# Minibinder design against a Streptomycetaceae luciferase domain-containing protein

A lone tryptophan sits in a loop at the edge of an otherwise mostly helical site on this target, a luciferase domain-containing protein from Streptomycetaceae. The binder is a 64-residue miniprotein. All structures and outcomes here are computational predictions, and none comes from an experiment.

Target sequence (possibly one domain of the protein): MNAARRAMEQLQTWPDLTGAPASCGTGLALQVDQCEIVHFHDDRSADLHLTVLAIRHLAAELERSTAIRVLSSSPWVTVRLDCATDADVLLSLTSVALQAHSARSGTGSSPQPPCNLHRVTIRKGQGG

Starting binder: SKFLEQIKKVLEKNIKDKKTRKWLMDIYKSFYEDYFEEYGPDLTFYIPTKDKEKKSYVIIRASN

Computed backbone of the complex, before any changes:
């Protein structure tokens, strides 16, 4: 089972996450109360909506990972999904994103920012 | 803290790669240390597990 499919299947067992066509037009989104948390565009990566605040708090840790791409001013990170360890990373960070979004539940009037589709090319990193 | 100890135990049981476990602990610790000032009074994490008998995750909570 590839890492993206494993992650997608596991996340669908989590309470409150539901699947829908991604708003970007490509792939599957997992969402809570119509707030998209994860986009799966293909089998090689996923976009995770960590929020700008969480990215700022975790900047040093995110910089140390070769599997995660952070863009300036984007609230999404792109996570490479080449192996089972990458899926574990995505699942664990999704928990952080959910917590960051629950703190922001009163700000639903803002438009959802675009994901990183077509903005990130995942470089060959650590892998098998 | 008791919250971080619980997370550590779940990660040790379910994620085999030691470098990844350490990195994730750094993530959770950094988020936890700033959390109650920035994100409110309750913190809930879903930690993935390999135990198919349950929901493939464990819930770990802390409150301020």

The binder's first strand passes that tryptophan, target W14, and forms backbone hydrogen bonds to target S95 and Q99. Its second helix lies across a largely nonpolar surface including target L58, L62, L93 and V96. Each step mutates the reference, meaning the best binder so far, and is compared with it.

## 1. K50R

The loop mutation K50R is predicted to be tolerated. The lysine has no steady partner, while arginine forms a salt bridge with target D88 but also approaches the positive target R6. Attraction and repulsion may cancel, and the reference keeps K50.

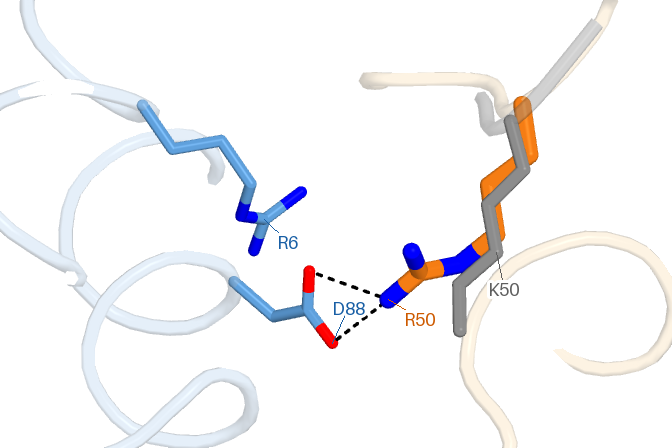
K50R near target R6 and D88, with the old side chain in gray, the new one in orange and target residues in blue. The close-ups each come from a single predicted structure, whose polar contacts are dashed; a bond that most other predictions lack is treated as absent in the text.

## 2. K18E

Reversing a charge in the second helix with K18E is also predicted to be tolerated. Neither side chain engages the target steadily, which probably explains the indifference. Elsewhere, binder K50 settles near target D88 and R6. The mutation is not kept.

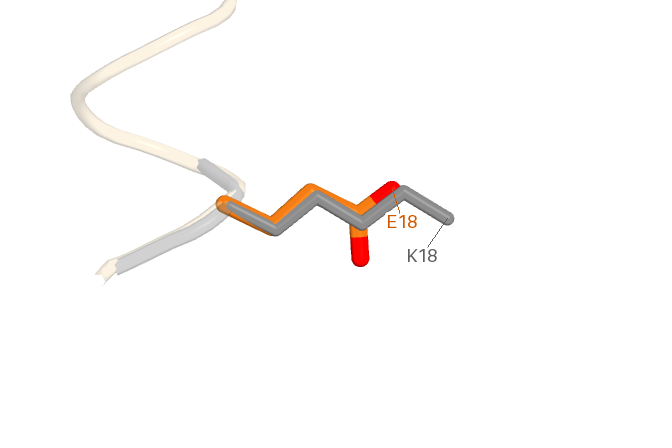
K18E, with no target residue close enough to be drawn.

## 3. L24F and I27A

Together, L24F and I27A are predicted to be severely damaging, and both are discarded. In the reference's second helix, L24 rests on target S92 and I27 fits against target L58, E61 and L93. The mutant cannot be placed on the target with confidence. Phenylalanine may crowd the interface or alanine may leave a cavity, but the pairing hides which matters.

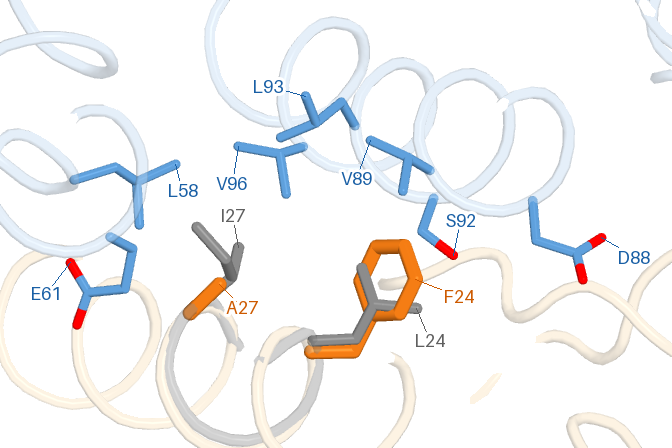
L24F and I27A facing target L58, E61, S92 and L93.

## 4. D26N and Y39L

The second-helix pair D26N and Y39L is predicted to be tolerated. Neutral N26 gives up a salt bridge with target R64 and leans on target E61. Y39 touches target L53, H57, A100 and A103, whereas leucine reaches only A103. The contacts do not explain why these losses cost nothing overall. The reference stands.

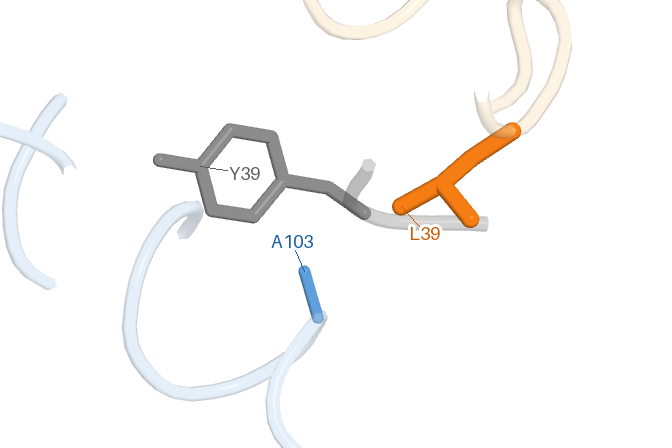
Y39L beside target A103, with the old binder laid onto the new pose.

## 5. L43Y

L43Y, in the loop before the first strand, is predicted to be tolerated. Tyrosine lies against target Q99 just as leucine does, so the ring seems to add little. Binder Y35 gains contacts while D34 loses its hydrogen bond to target H57. L43 stays.

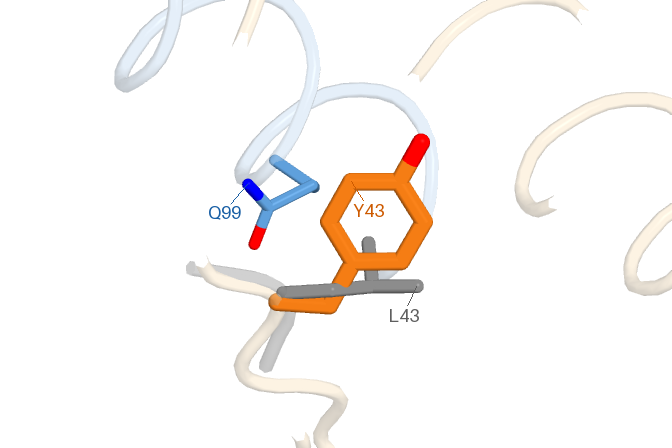
L43Y next to target Q99.

## 6. K50E

K50E is predicted to be tolerated and is not adopted. Glutamate, like lysine, finds no lasting partner on the target. With either charge performing alike, this loop position appears to contribute little.

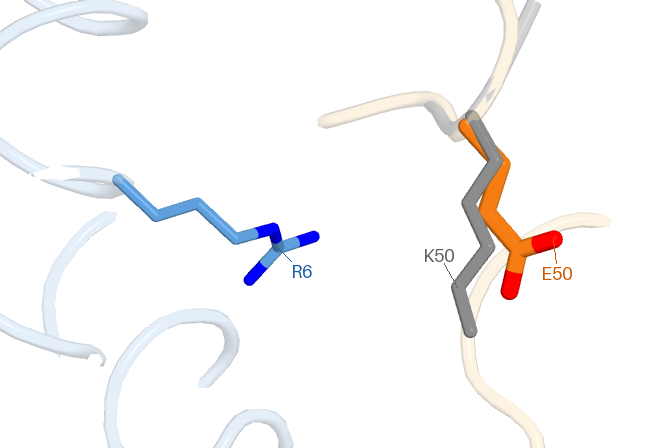
K50E in the vicinity of target R6.

## 7. S30T and Y46R

Combining S30T and Y46R is predicted to be advantageous, and the pair enters the reference. In the second helix, threonine preserves serine's hydrogen bond to target E61 and adds packing against E61 and L58, plausibly through its methyl group. On the first strand, arginine gives up tyrosine's contacts with target P15 and L98 but forms a salt bridge with target D16. It still touches target W14 and keeps the backbone bond to S95. Either mutation could supply the gain.

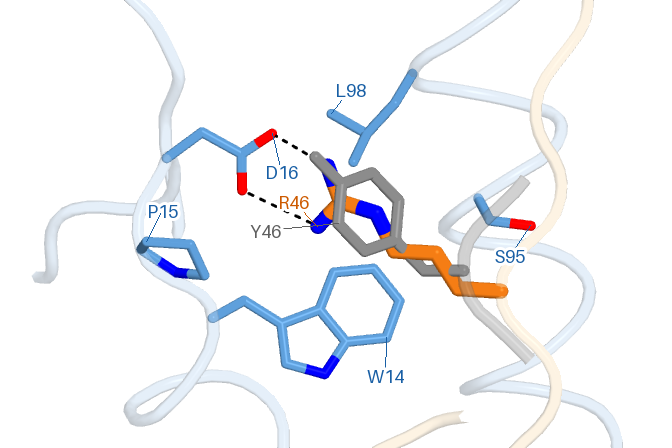
Y46R among target W14, P15, D16, S95 and L98.

## 8. R46E

R46E is predicted to be damaging. Glutamate puts a negative charge near target D16, and the salt bridge, the contact with target W14 and the backbone bond to target S95 all disappear. Repulsion probably pushes this part of the strand away. R46 is retained.

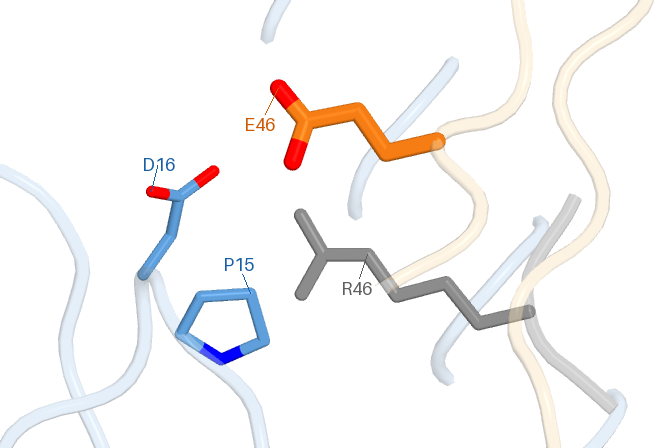
R46E near target P15 and D16, with the old binder laid onto the new pose.

## 9. R46Y and P48A

Making R46Y and P48A together on the first strand is predicted to be damaging, so neither is kept. Tyrosine touches target W14 and L98 but offers target D16 only a hydrogen bond in place of the salt bridge. Alanine holds on to target L91 and loses proline's contact with D88. Weaker charge pairing, the loss of proline's rigid ring, or both could be responsible.

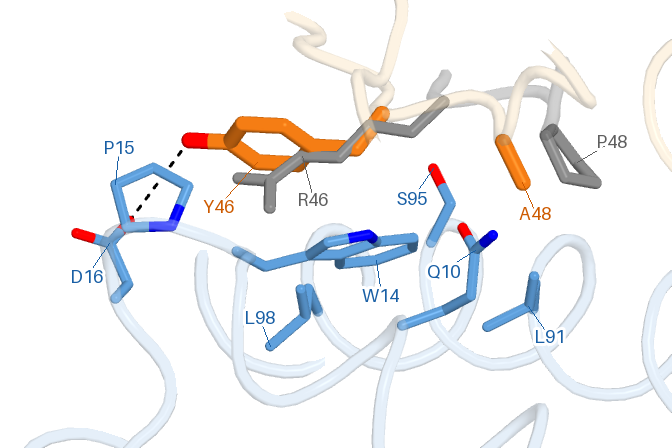
R46Y and P48A alongside target W14, D16, L91 and L98.

## 10. T44Q

T44Q, on the first strand, is predicted to be advantageous and joins the reference. Both residues bond to target Q99 through their backbone, so the local contact does not explain the gain. The effect may be indirect, since binder F45 regains contact with Q99 and binder D34 recovers its hydrogen bond to target H57.

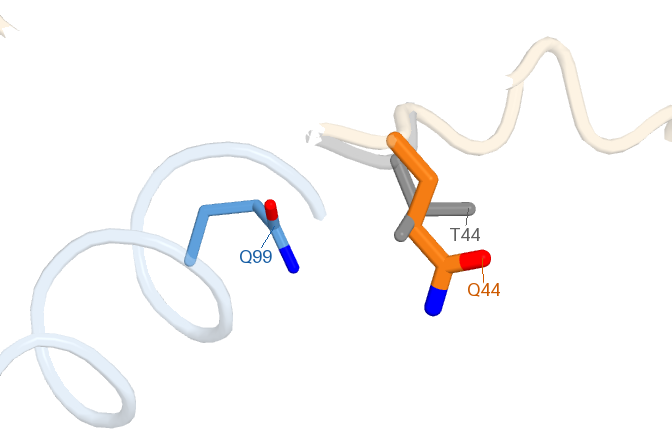
T44Q beside target Q99.

## 11. Y35N

In the second helix, Y35N is predicted to be tolerated. Tyrosine covers target L53 and H57, while the smaller asparagine only grazes H57, and binder D34 loses its bond to that histidine. The ring appears dispensable here, although the reference keeps it.

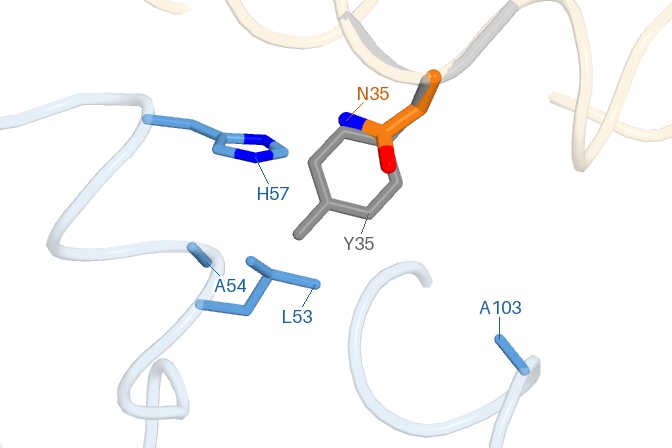
Y35N near target L53, A54, H57 and A103.

## 12. S56Y

The prediction for the loop mutation S56Y is that it is tolerated. Serine's hydrogen bond to target T13 gives way to ring contact with the same residue, apparently an even trade. S56 remains.

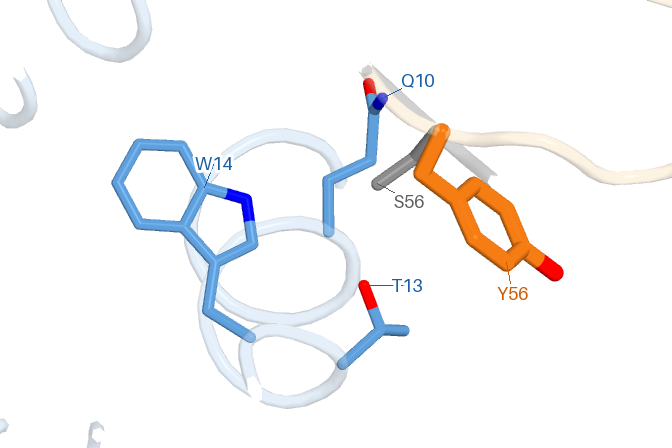
S56Y beside target Q10, T13 and W14.

## 13. W23F

W23F, in the second helix, is predicted to be advantageous and is carried forward. Phenylalanine stays against target E61, L62, S65 and I68, but gives up tryptophan's hydrogen bond to the E61 backbone and its reach to target V89 and L93. The smaller ring may let the helix seat better, as binder I27 now meets L93 again. Binder K52 also gains a salt bridge with target D88.

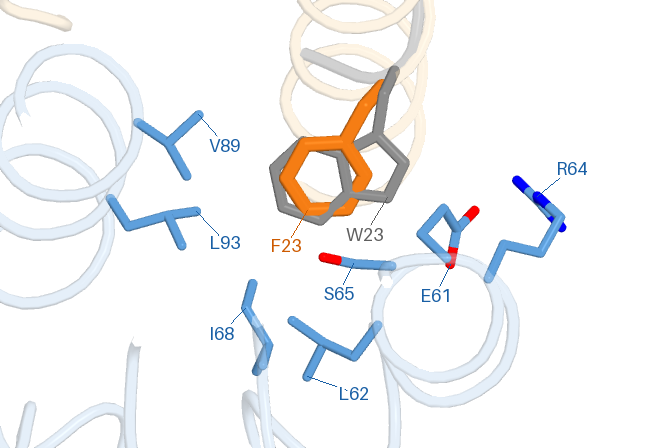
W23F among target E61, L62, S65, I68, V89 and L93.

## 14. T20E

T20E, early in the second helix, is predicted to be damaging. Glutamate keeps threonine's contact with target T85 and reaches V89, but brings its charge close to target D86. Binder K52 also loses its salt bridge. These electrostatic costs seem to outweigh the added packing, and T20 stays.

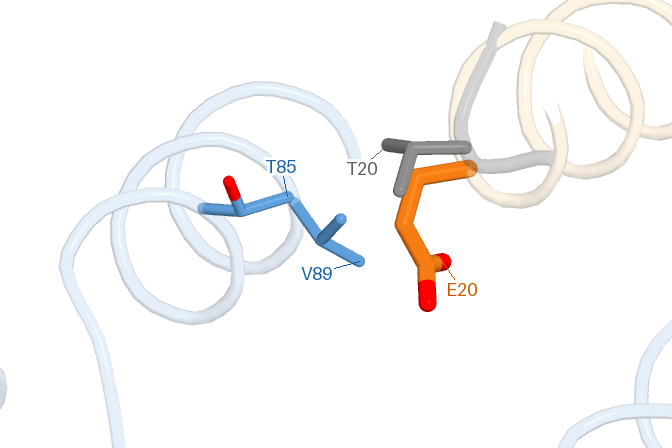
T20E against target T85 and V89.

## 15. K52V

The loop mutation K52V is predicted to be damaging and is dropped. Short, uncharged valine cannot replace lysine's salt bridge with target D88 and finds no other steady contact. Together with step 14, this suggests that positive charge suits the acidic patch better than negative charge or none.

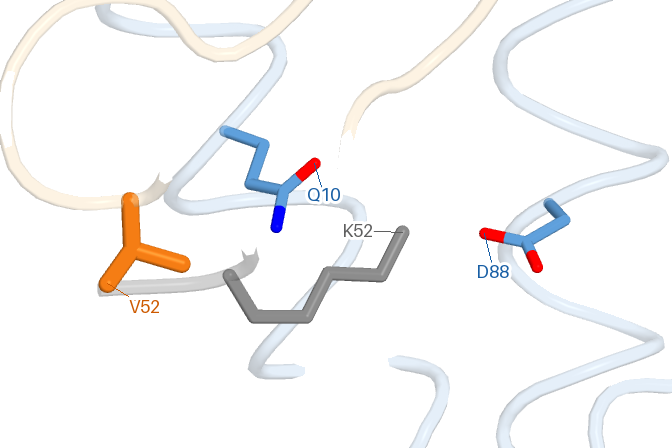
K52V near target Q10 and D88.

## 16. Y39L

On its own, Y39L is predicted to be advantageous and becomes part of the reference. Tyrosine here hydrogen-bonds to target S102 and the backbone of Q99 and A103. Leucine loses those bonds but still nestles against Q99 and A103, and binder Y35 gains contact with target A54. A compact side chain may let the helix end fit better. The contrast with step 4 could reflect either D26N or the mutations adopted since.

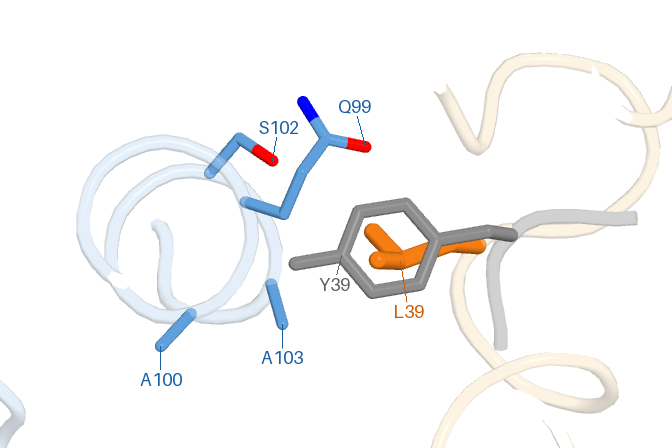
Y39L beside target Q99, A100, S102 and A103.

## 17. F31Y

F31Y, midway along the second helix, is predicted to be strongly damaging. Phenylalanine sits against target V96, Q99 and A100. Tyrosine reaches target L58 and hydrogen-bonds to the A100 backbone, but binder Y35 loses its hold on target A54 and A103. The hydroxyl probably crowds a snug, mostly nonpolar pocket. F31 is retained.

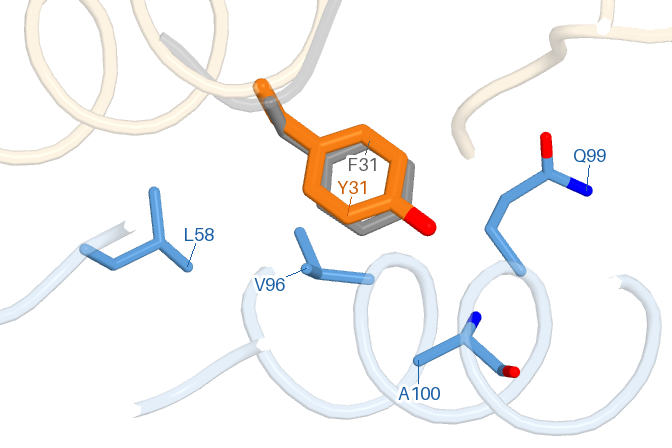
F31Y among target L58, V96, Q99 and A100.

## 18. Q44H

Q44H is predicted to be tolerated. Histidine keeps the backbone bond to target Q99 and also rests against that residue, with no net benefit. The reference keeps Q44.

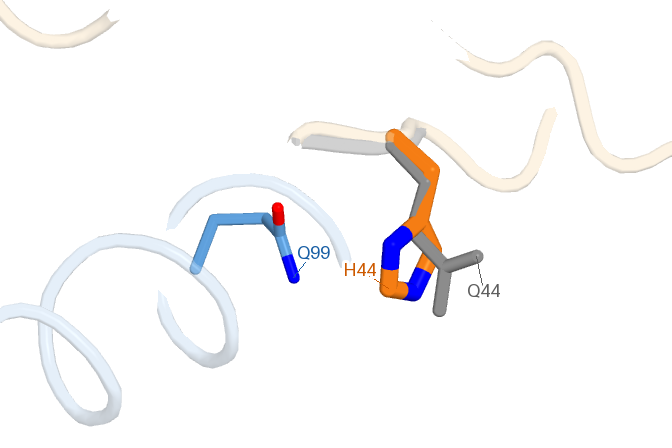
Q44H next to target Q99.

## Final design

The best design is the reference from step 16, carrying W23F, S30T, Y39L, T44Q and Y46R. It is predicted to bind far better than the starting binder, with a confidently modelled interface.

Final binder: SKFLEQIKKVLEKNIKDKKTRKFLMDIYKTFYEDYFEELGPDLQFRIPTKDKEKKSYVIIRASN

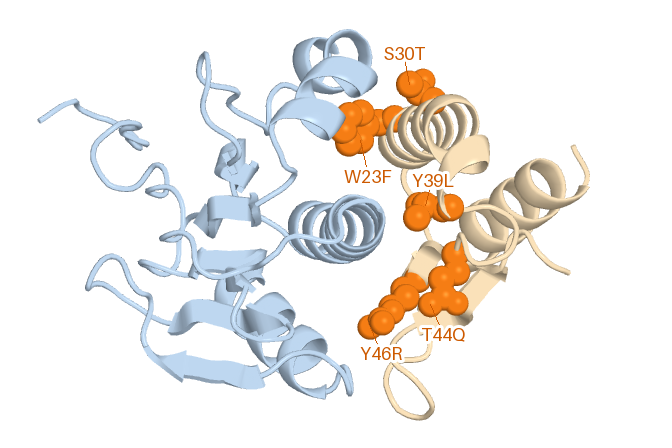
The final complex, with the target in pale blue, the binder in pale orange and side chains that differ from the start as orange spheres.

## What the target wants

The predictions favor a closely fitted, nonpolar helix face. That means phenylalanine at binder position 23 against target L62 and I68, phenylalanine at 31 against target V96 and A100, and leucine at 39 by target A103. L24 and I27 are best preserved, though they are only tested together. T30 supplies both packing and a hydrogen bond at target E61.

On the strand, the predictions favor glutamine or histidine at 44, whose backbone bonds to target Q99, and arginine at 46 beside target W14 and D16, with P48 left in place. Lysine is preferred to valine at 52, although in the final model it lies near target R6 without its salt bridge to D88.

The changes to avoid are negative charge at 20 or 46, a ring hydroxyl at 31, and L24F combined with I27A. Binder positions 18, 35, 43, 50 and 56 accept the substitutions tried without a predicted gain.